The starting design is a 63-residue helical minibinder that sits with helices 1 and 3 against its target, a deazaflavin-dependent oxidoreductase (nitroreductase family) from Micrococcales.

Target sequence: MWNVCRSEIASIGVNNDVTTALHRSQLIDLTTTGRRSGLPRRIEIFLHDEDGVLFITGMPRRDRTRDWIHNITADPHVIVHLKQGIHADVPATARVITDPHEARPLIEAAARRWRRDDVDEMIAHSPLIVLTPATPPAA

Starting binder: MSKNEEAYIMFVVDFKNEYKDSPKAMKLLKKLGEELKKKIEKLTGKELQKAYNEASEKIEKEQ

Co-folded model of the target and the binder:
């Protein structure tokens, strides 16, 4: 009685709700694999959505690379933890963006959101990753 | 949440990710974050970046 109908409804609702919730700019947790320890490292960070492209960036820093960039460079598999509205854990692959031409539209979106006018500094010295969810293909 | 609140949170979260295991650094971050919050809507990108860099230097001295 309940197991068949509930299973089908839950699967459809979760996939649609999680997909919609993932494509919003929001505060999340991100789990990476520690480069030195091999242990999970969970941090809090802001996820951006620009026209369906999911990305993470940060304040430009000239003096260091963030630990989570080092972790992702060593192992690009991460988990996105949605926590604003829907709670869901979404496996993803992260790609570090170093090409300024690829970075510019994403950095410009973040700069507009945060009222910054130092886009060239951000392109040169901000961290930038693009996330691709590892969700199974829909039928 | 407003876009100014998001920028403030981005500032604070960035330092929390680096210093969360240092109670001394986290106490200093709280004080610096409260000071920044009062003026963040008035800062340009260069002024915000300068404030960020100064906070980083102060927190590193506490390490």
């Amino acid at each position: 009685m309940w197991n068949v109908c509930r299973s089908e409804i839950a699967s459809i609702g979760v996939n649609n709700d999680v997909t919609t919730a993932l494509h919003r700019s929001q505060l999340i947790d991100l789990t990476t694999t520690g480069r030195r320890s091999g242990l999970p490292r969970r941090i809090e960070i802001f996820l951006h959505d620009e026209d369906g492209v999911l990305f993470i960036t940060g304040m430009p820093r000239r003096d260091r690379t963030r630990d989570w960039i080092h972790n992702i460079t060593a192992d690009p598999h991460v988990i996105v933890h949605l926590k604003q509205g829907i709670h869901a854990d979404v496996p993803a692959t992260a790609r570090v963006i170093t090409d300024p031409h690829e970075a510019r539209p994403l950095i410009e979106a973040a700069a507009r959101r945060w009222r910054r006018d130092d886009v060239d500094e951000m392109i040169a010295h901000s961290p930038l990753i693009v996330l691709t969810p590892a969700t199974p293909p829909a039928a | 949440m407003s876009k100014n609140e998001e920028a403030y949170i981005m500032f604070v979260v960035d330092f929390k990710n680096e210093y969360k295991d240092s109670p001394k650094a986290m106490k200093l971050l709280k004080k610096l974050g409260e000071e920044l919050k009062k003026k963040i809507e008035k800062l340009t990108g260069k002024e915000l970046q300068k404030a960020y860099n100064e906070a980083s230097e102060k927190i590193e001295k506490e390490q």

Helix 1 lays A7 and M10 against target W114, meets the strand around target E44 with V13, K16 and N17, and pairs D14 and E18 with target R66 and R64. Helix 3 reaches the target's M59 to R64 loop through Q49, Y52, S56 and E60.

All structures and binding effects here are computed, not measured. Each variant is built on and compared with the best design so far, the incumbent.

## Variant 1: N17M/G45K

Where N17M/G45K is made, the binder's predicted affinity drops sharply. N17 rests on target I43 and hydrogen bonds to the backbone of target E44, while G45 just grazes target R116 to D118. The variant cannot be placed reliably, so losing that bond and crowding the loop are only possible explanations.

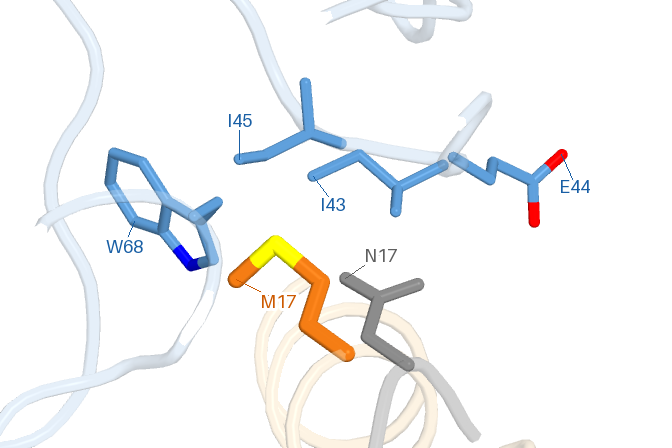
N17M beside target I43, E44, I45 and W68, with the old side chain gray, the new one orange and target residues blue. Dashes in these pictures mark polar contacts in a single prediction; the description keeps to bonds found in a majority of the models.

## Variant 2: D14I

What D14I does to predicted binding is weaken it. Aspartate forms a salt bridge with target R66, whereas isoleucine leans on target G58 and M59. Contacts also shift elsewhere, but the likely lesson is that nonpolar packing here does not repay the lost charge pair.

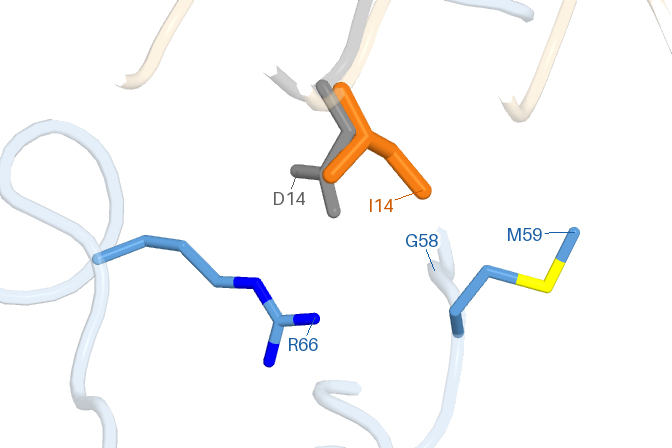
D14I with target G58, M59 and R66.

## Variant 3: G45I/L48I

The binder is changed by G45I/L48I, and weaker predicted binding follows. Both helix 3 positions only brush the target, G45 near R116 to D118 and L48 near M59 and R116. No dependable pose emerges, though a branched side chain may fit poorly where glycine needed almost no room.

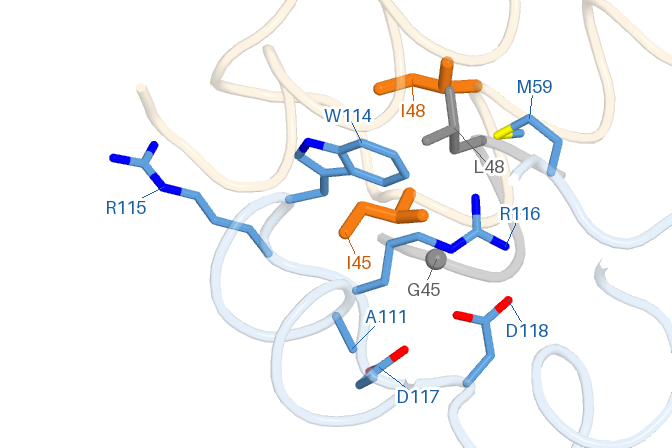
G45I/L48I laid onto the incumbent's pose, near target M59 and W114 to D118.

## Variant 4: D14N/S56V/E60K

With D14N/S56V/E60K, modelled affinity falls. Position 14 trades its salt bridge with target R66 for contact with target M59. S56's hydrogen bond to target R61 and E60's salt bridge with target R64 go unreplaced. Removing acids opposite an arginine-rich loop plausibly hurts, though no single change can be blamed.

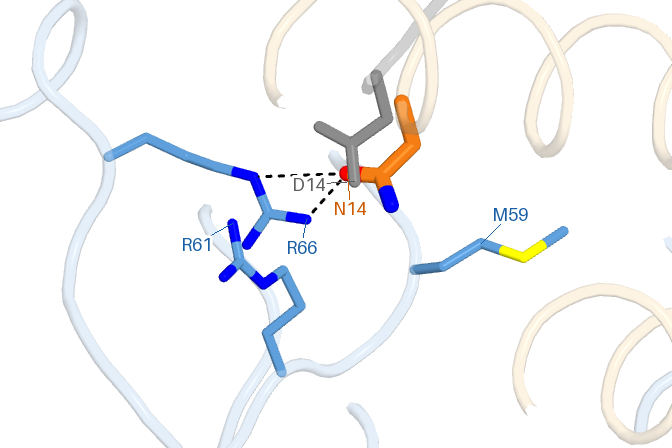
D14N with target M59, R61 and R66.

## Variant 5: G45L/L48V

The effect of G45L/L48V is to weaken computed binding. The glancing contacts of G45 and L48 around target R116 give way to an uncertain placement. Leucine, like isoleucine, puts hydrocarbon bulk beside a charged loop, but shortening residue 48 could also disturb the binder's own packing.

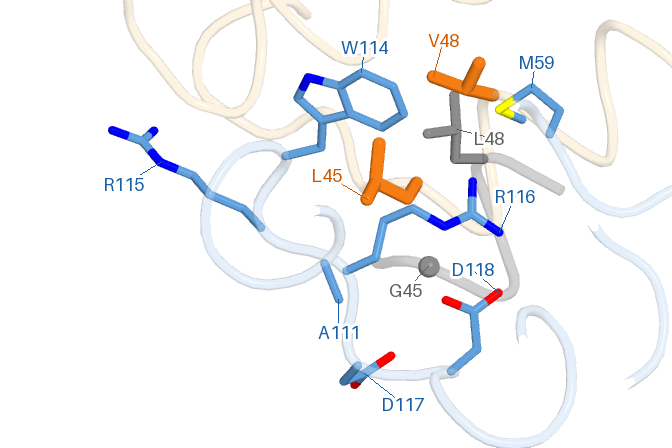
G45L/L48V laid onto the incumbent's pose, near target M59 and W114 to D118.

## Variant 6: E6I/K16R

The binder takes on E6I/K16R, and what follows is stronger predicted binding. E6 had a salt bridge with target R113; I6 instead lies against target W114 and R115. R16 keeps lysine's pairing with target E44. Covering the tryptophan with a hydrophobic group is an attractive explanation, although arginine may contribute too. Both changes enter the incumbent.

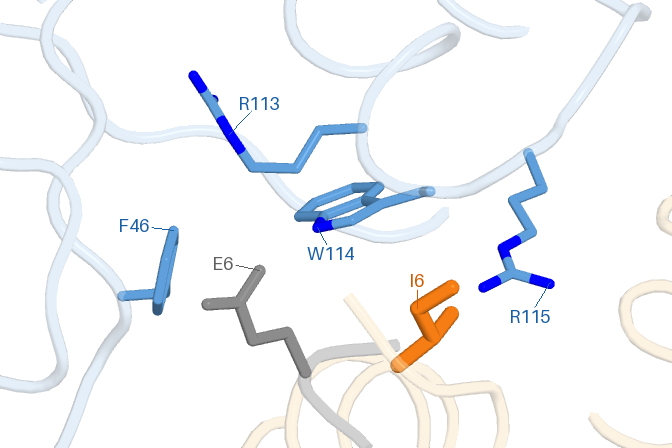
E6I with target F46, R113, W114 and R115.

## Variant 7: V13F/R16E

Where V13F/R16E is made, expected affinity plunges. In the incumbent, V13 lightly touches target E44 and I45, and R16 pairs with that same glutamate. The variant has no trustworthy pose, but the reversal would set acid against acid, and phenylalanine may be too large beside the strand.

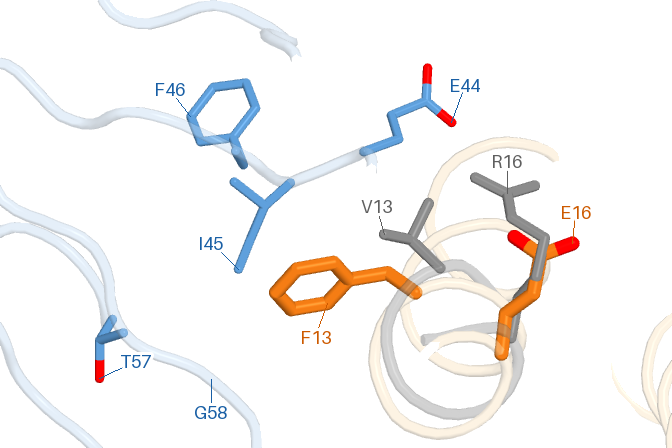
V13F/R16E laid onto the incumbent's pose, near target E44, I45 and F46.

## Variant 8: R16V/N17H

What R16V/N17H does to modelled binding is weaken it greatly. R16 holds the side chain of target E44, and N17 holds its backbone. Valine cannot form a salt bridge, and histidine may not reproduce asparagine's hydrogen-bond geometry. That remains inference, since the variant finds no convincing placement.

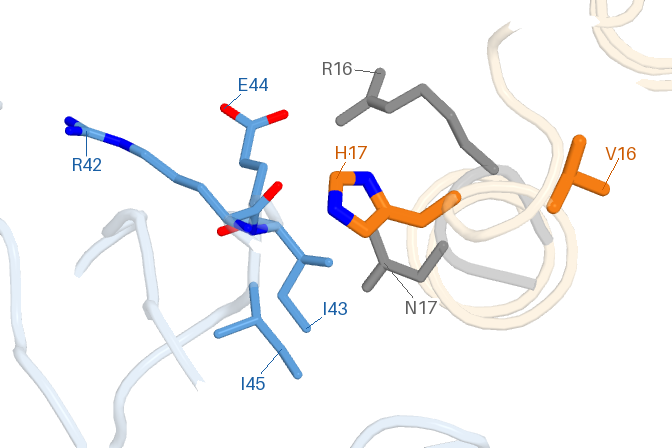
R16V/N17H laid onto the incumbent's pose, along target R42 to I45.

## Variant 9: G45S/E60D

The binder is changed by G45S/E60D, and predicted binding improves. Where glycine only skimmed target R116, serine rests on it and hydrogen bonds to the backbone of target R115. D60 loses glutamate's salt bridge with target R64 and sits near the like-charged target D63. The contacts point to the small polar serine as the helpful change, but it is not tested alone. Both carry forward.

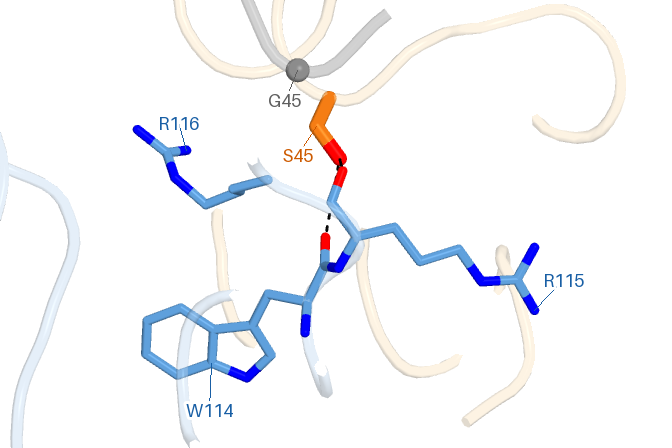
G45S with target W114, R115 and R116.

## Variant 10: V13R/R16K

With V13R/R16K, computed affinity falls steeply. V13 and R16 both contact target E44 in the incumbent, and their replacements cannot be located with confidence. Lysine made the salt bridge in the starting design, so suspicion falls more on putting a long, charged arginine at a packing position.

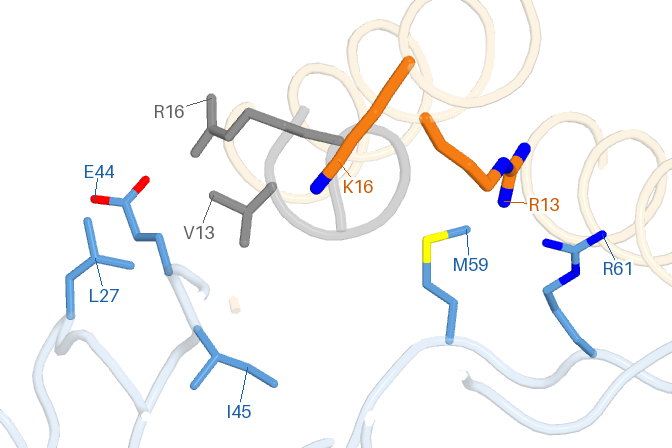
V13R/R16K laid onto the incumbent's pose, with target L27, E44, I45, M59 and R61.

## Variant 11: E18D/S45Q/Y52W

The effect of E18D/S45Q/Y52W is to weaken predicted binding. Position 18 switches its charge pairing from target R64 to R61 and R66, and W52 covers target M59 and R61 as tyrosine did. Q45 loses serine's bond to the target R115 backbone and hardly reaches that loop. This is the most visible loss, though the other changes may share the cost.

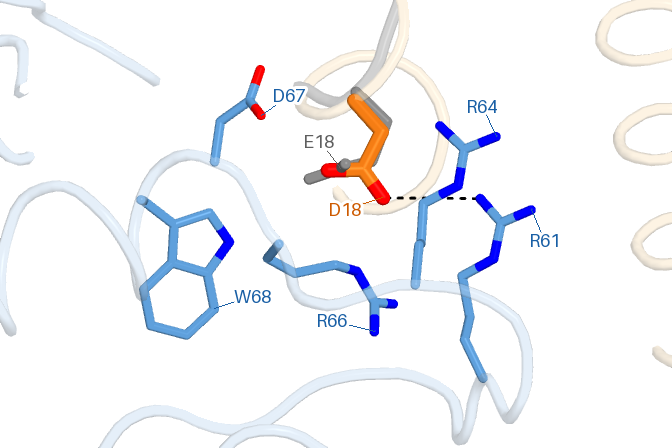
E18D with target R61, R64, R66, D67 and W68.

## Variant 12: I9P

The binder takes on I9P, and modelled binding suffers. Isoleucine nestles against target F46 and W114, while proline makes no lasting target contact. Besides giving up that aromatic patch, proline lacks a backbone NH and probably distorts helix 1.

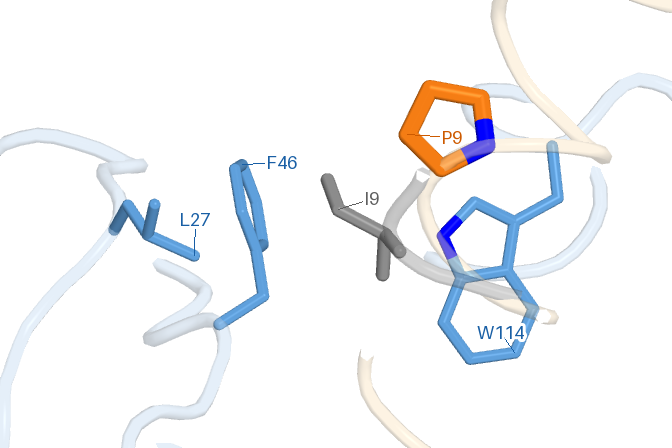
I9P with target L27, F46 and W114.

## Variant 13: M10T

Where M10T is made, predicted affinity climbs. Methionine lay against target M59 and W114; threonine stays on the tryptophan and adds a hydrogen bond to it. Binder I9, F11 and Y19 gain contacts with target L27, M59 and R61 respectively, while K20 loses its bond to the target R42 backbone. The smaller side chain may let the helix settle differently. T10 joins the incumbent.

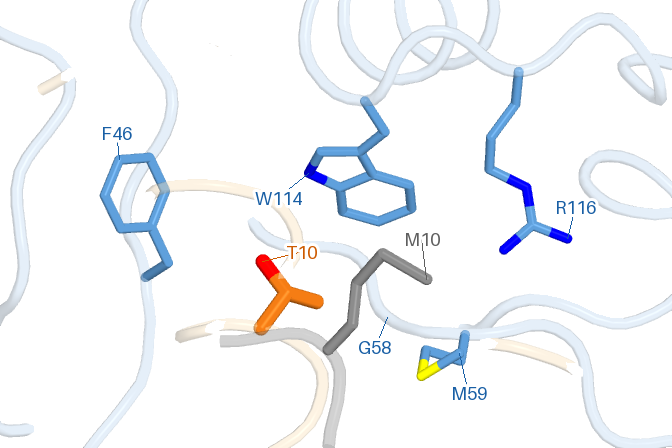
M10T with target F46, G58, M59, W114 and R116.

## Variant 14: Y19F/Q49M/D60G

What Y19F/Q49M/D60G does to computed binding is weaken it severely. In this incumbent, Y19 hydrogen bonds to target R61, Q49 bonds to target R116 and the P60 backbone, and D60 now pairs with target R61 and R64. Each change deletes the polar group responsible. With no reliable pose, their separate costs are unknown.

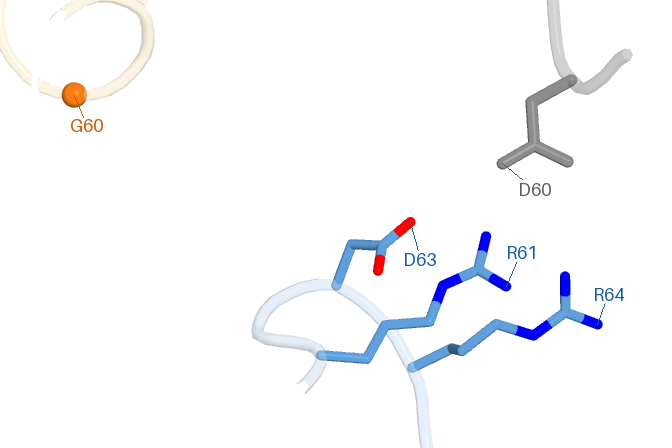
D60G laid onto the incumbent's pose, near target R61, D63 and R64.

## Variant 15: K20R

The binder is changed by K20R, and a large loss of predicted binding follows. K20, in the loop after helix 1, has no persistent target contact at this stage, and the arginine variant cannot be placed reliably. The contacts do not explain this result.

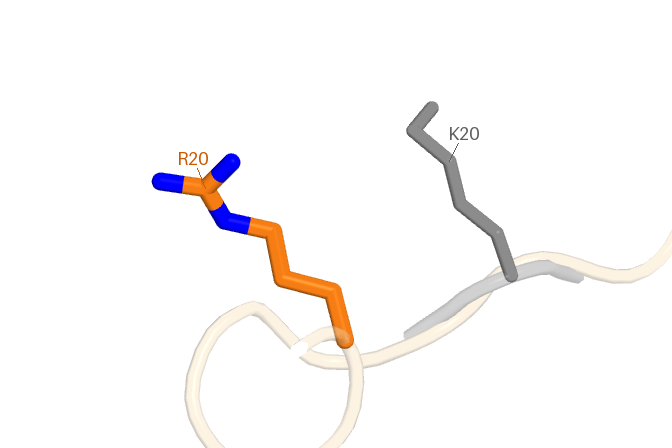
K20R laid onto the incumbent's pose, with no target residue close enough to draw.

## Variant 16: D14W/Q49D

With D14W/Q49D, expected affinity drops heavily. D14 engages target R66 and the M59 backbone, while Q49 links the target's P60 backbone and R116. The new arrangement is uncertain, but tryptophan swaps charge for bulk, and aspartate is shorter than glutamine and cannot donate its hydrogen bond.

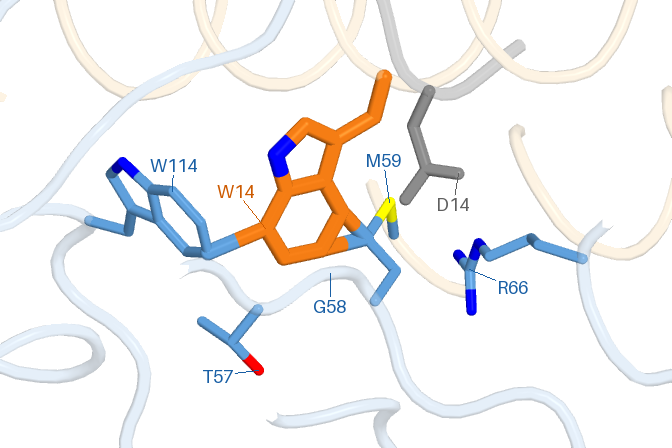
D14W with target T57, G58, M59, R66 and W114.

## Variant 17: S56I

The effect of S56I is to weaken modelled binding. Serine only grazes target R61, and isoleucine presses against it. Meanwhile binder I9 loses target L27, and binder F11 and Q49 lose target M59. The local gain may come at the price of fit elsewhere, despite a new bond from Y52 to target R66.

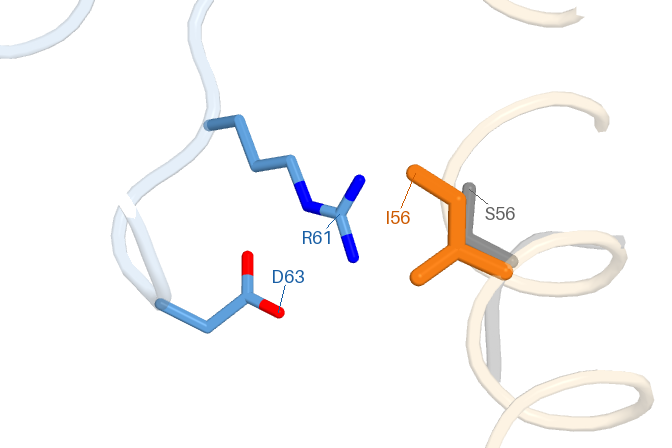
S56I with target R61 and D63.

## Variant 18: V13L/K20R/E34K

The binder takes on V13L/K20R/E34K, and predicted binding strengthens. L13 keeps valine's contact with target E44, though not with I45. R20 bonds to the target R42 backbone despite the nearby positive charge of target R41, which binder D21 now pairs with. Position 34, on helix 2, stays off the target, and T10 loses its hydrogen bond to target W114.

Since K20R alone was strongly unfavorable, its effect evidently depends on one or both companions. All three changes carry forward.

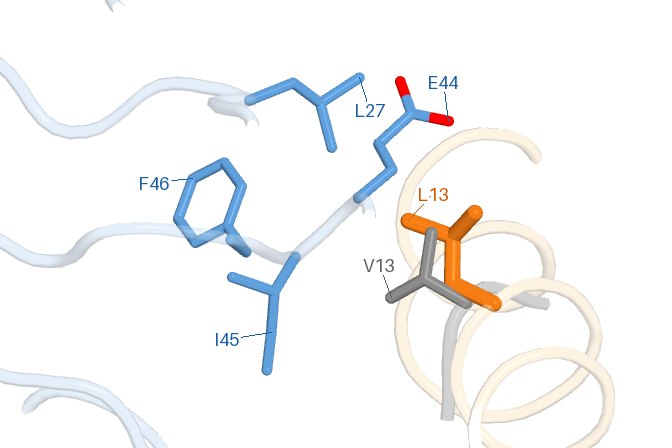
V13L with target L27, E44, I45 and F46.

## Variant 19: T10E/L13A

Where T10E/L13A is made, predicted affinity falls sharply. T10 sat against target M59 and W114; E10 touches target F46 and W114 and hydrogen bonds to target H48. A13 scarcely reaches the strand that leucine rested on, and binder I6 comes off target W114. A charge among aromatics and thinner packing are both plausible causes.

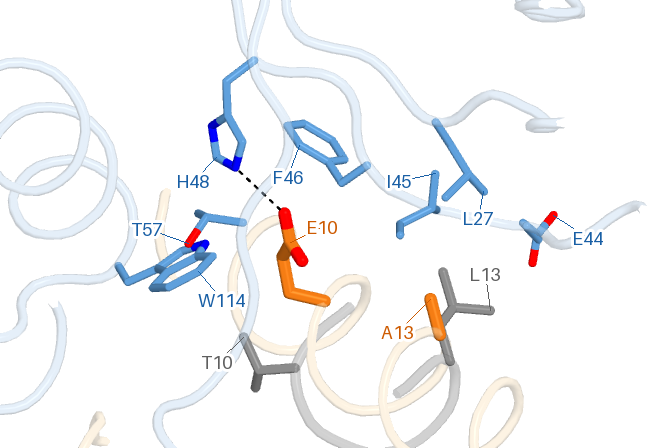
T10E/L13A with target E44, I45, F46, H48 and W114.

## The resulting design

The best design overall is variant 18, predicted to bind far better than the start and with a confidently modelled interface. It carries E6I/M10T/V13L/K16R/K20R/E34K/G45S/E60D.

Final binder: MSKNEIAYITFVLDFRNEYRDSPKAMKLLKKLGKELKKKIEKLTSKELQKAYNEASEKIDKEQ

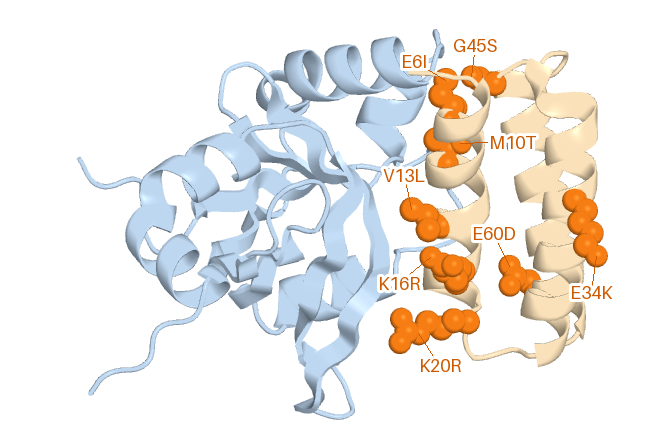
The final complex, with the target pale blue, the binder pale orange and side chains that differ from the start as orange spheres.

The predictions favor a helix 1 that covers the target's F46, M59 and W114 patch with uncharged side chains: isoleucine at 6 and 9, and threonine over methionine at 10. Against the strand around target E44, they favor a medium aliphatic residue at 13, a positive charge at 16 and asparagine at 17 to bond with the backbone.

The target's R61 to R66 loop is best met by polar partners, above all binder D14, with acids at 18 and 60 and the Y19 hydroxyl also taking part. On helix 3, the favored set is a small serine at 45 for the target R115 backbone, glutamine at 49 spanning target P60 and R116, and tyrosine at 52 over target M59 and R61.

The predictions argue against proline at 9, replacing the acid at 14 with a hydrophobe, isoleucine at 56, and K20R on its own. On the less direct evidence of combined changes, they also disfavor charge at 10 or 13, very large or very small residues at 13, losing the positive charge at 16, bulk at 45, and replacing the amides at 17 and 49.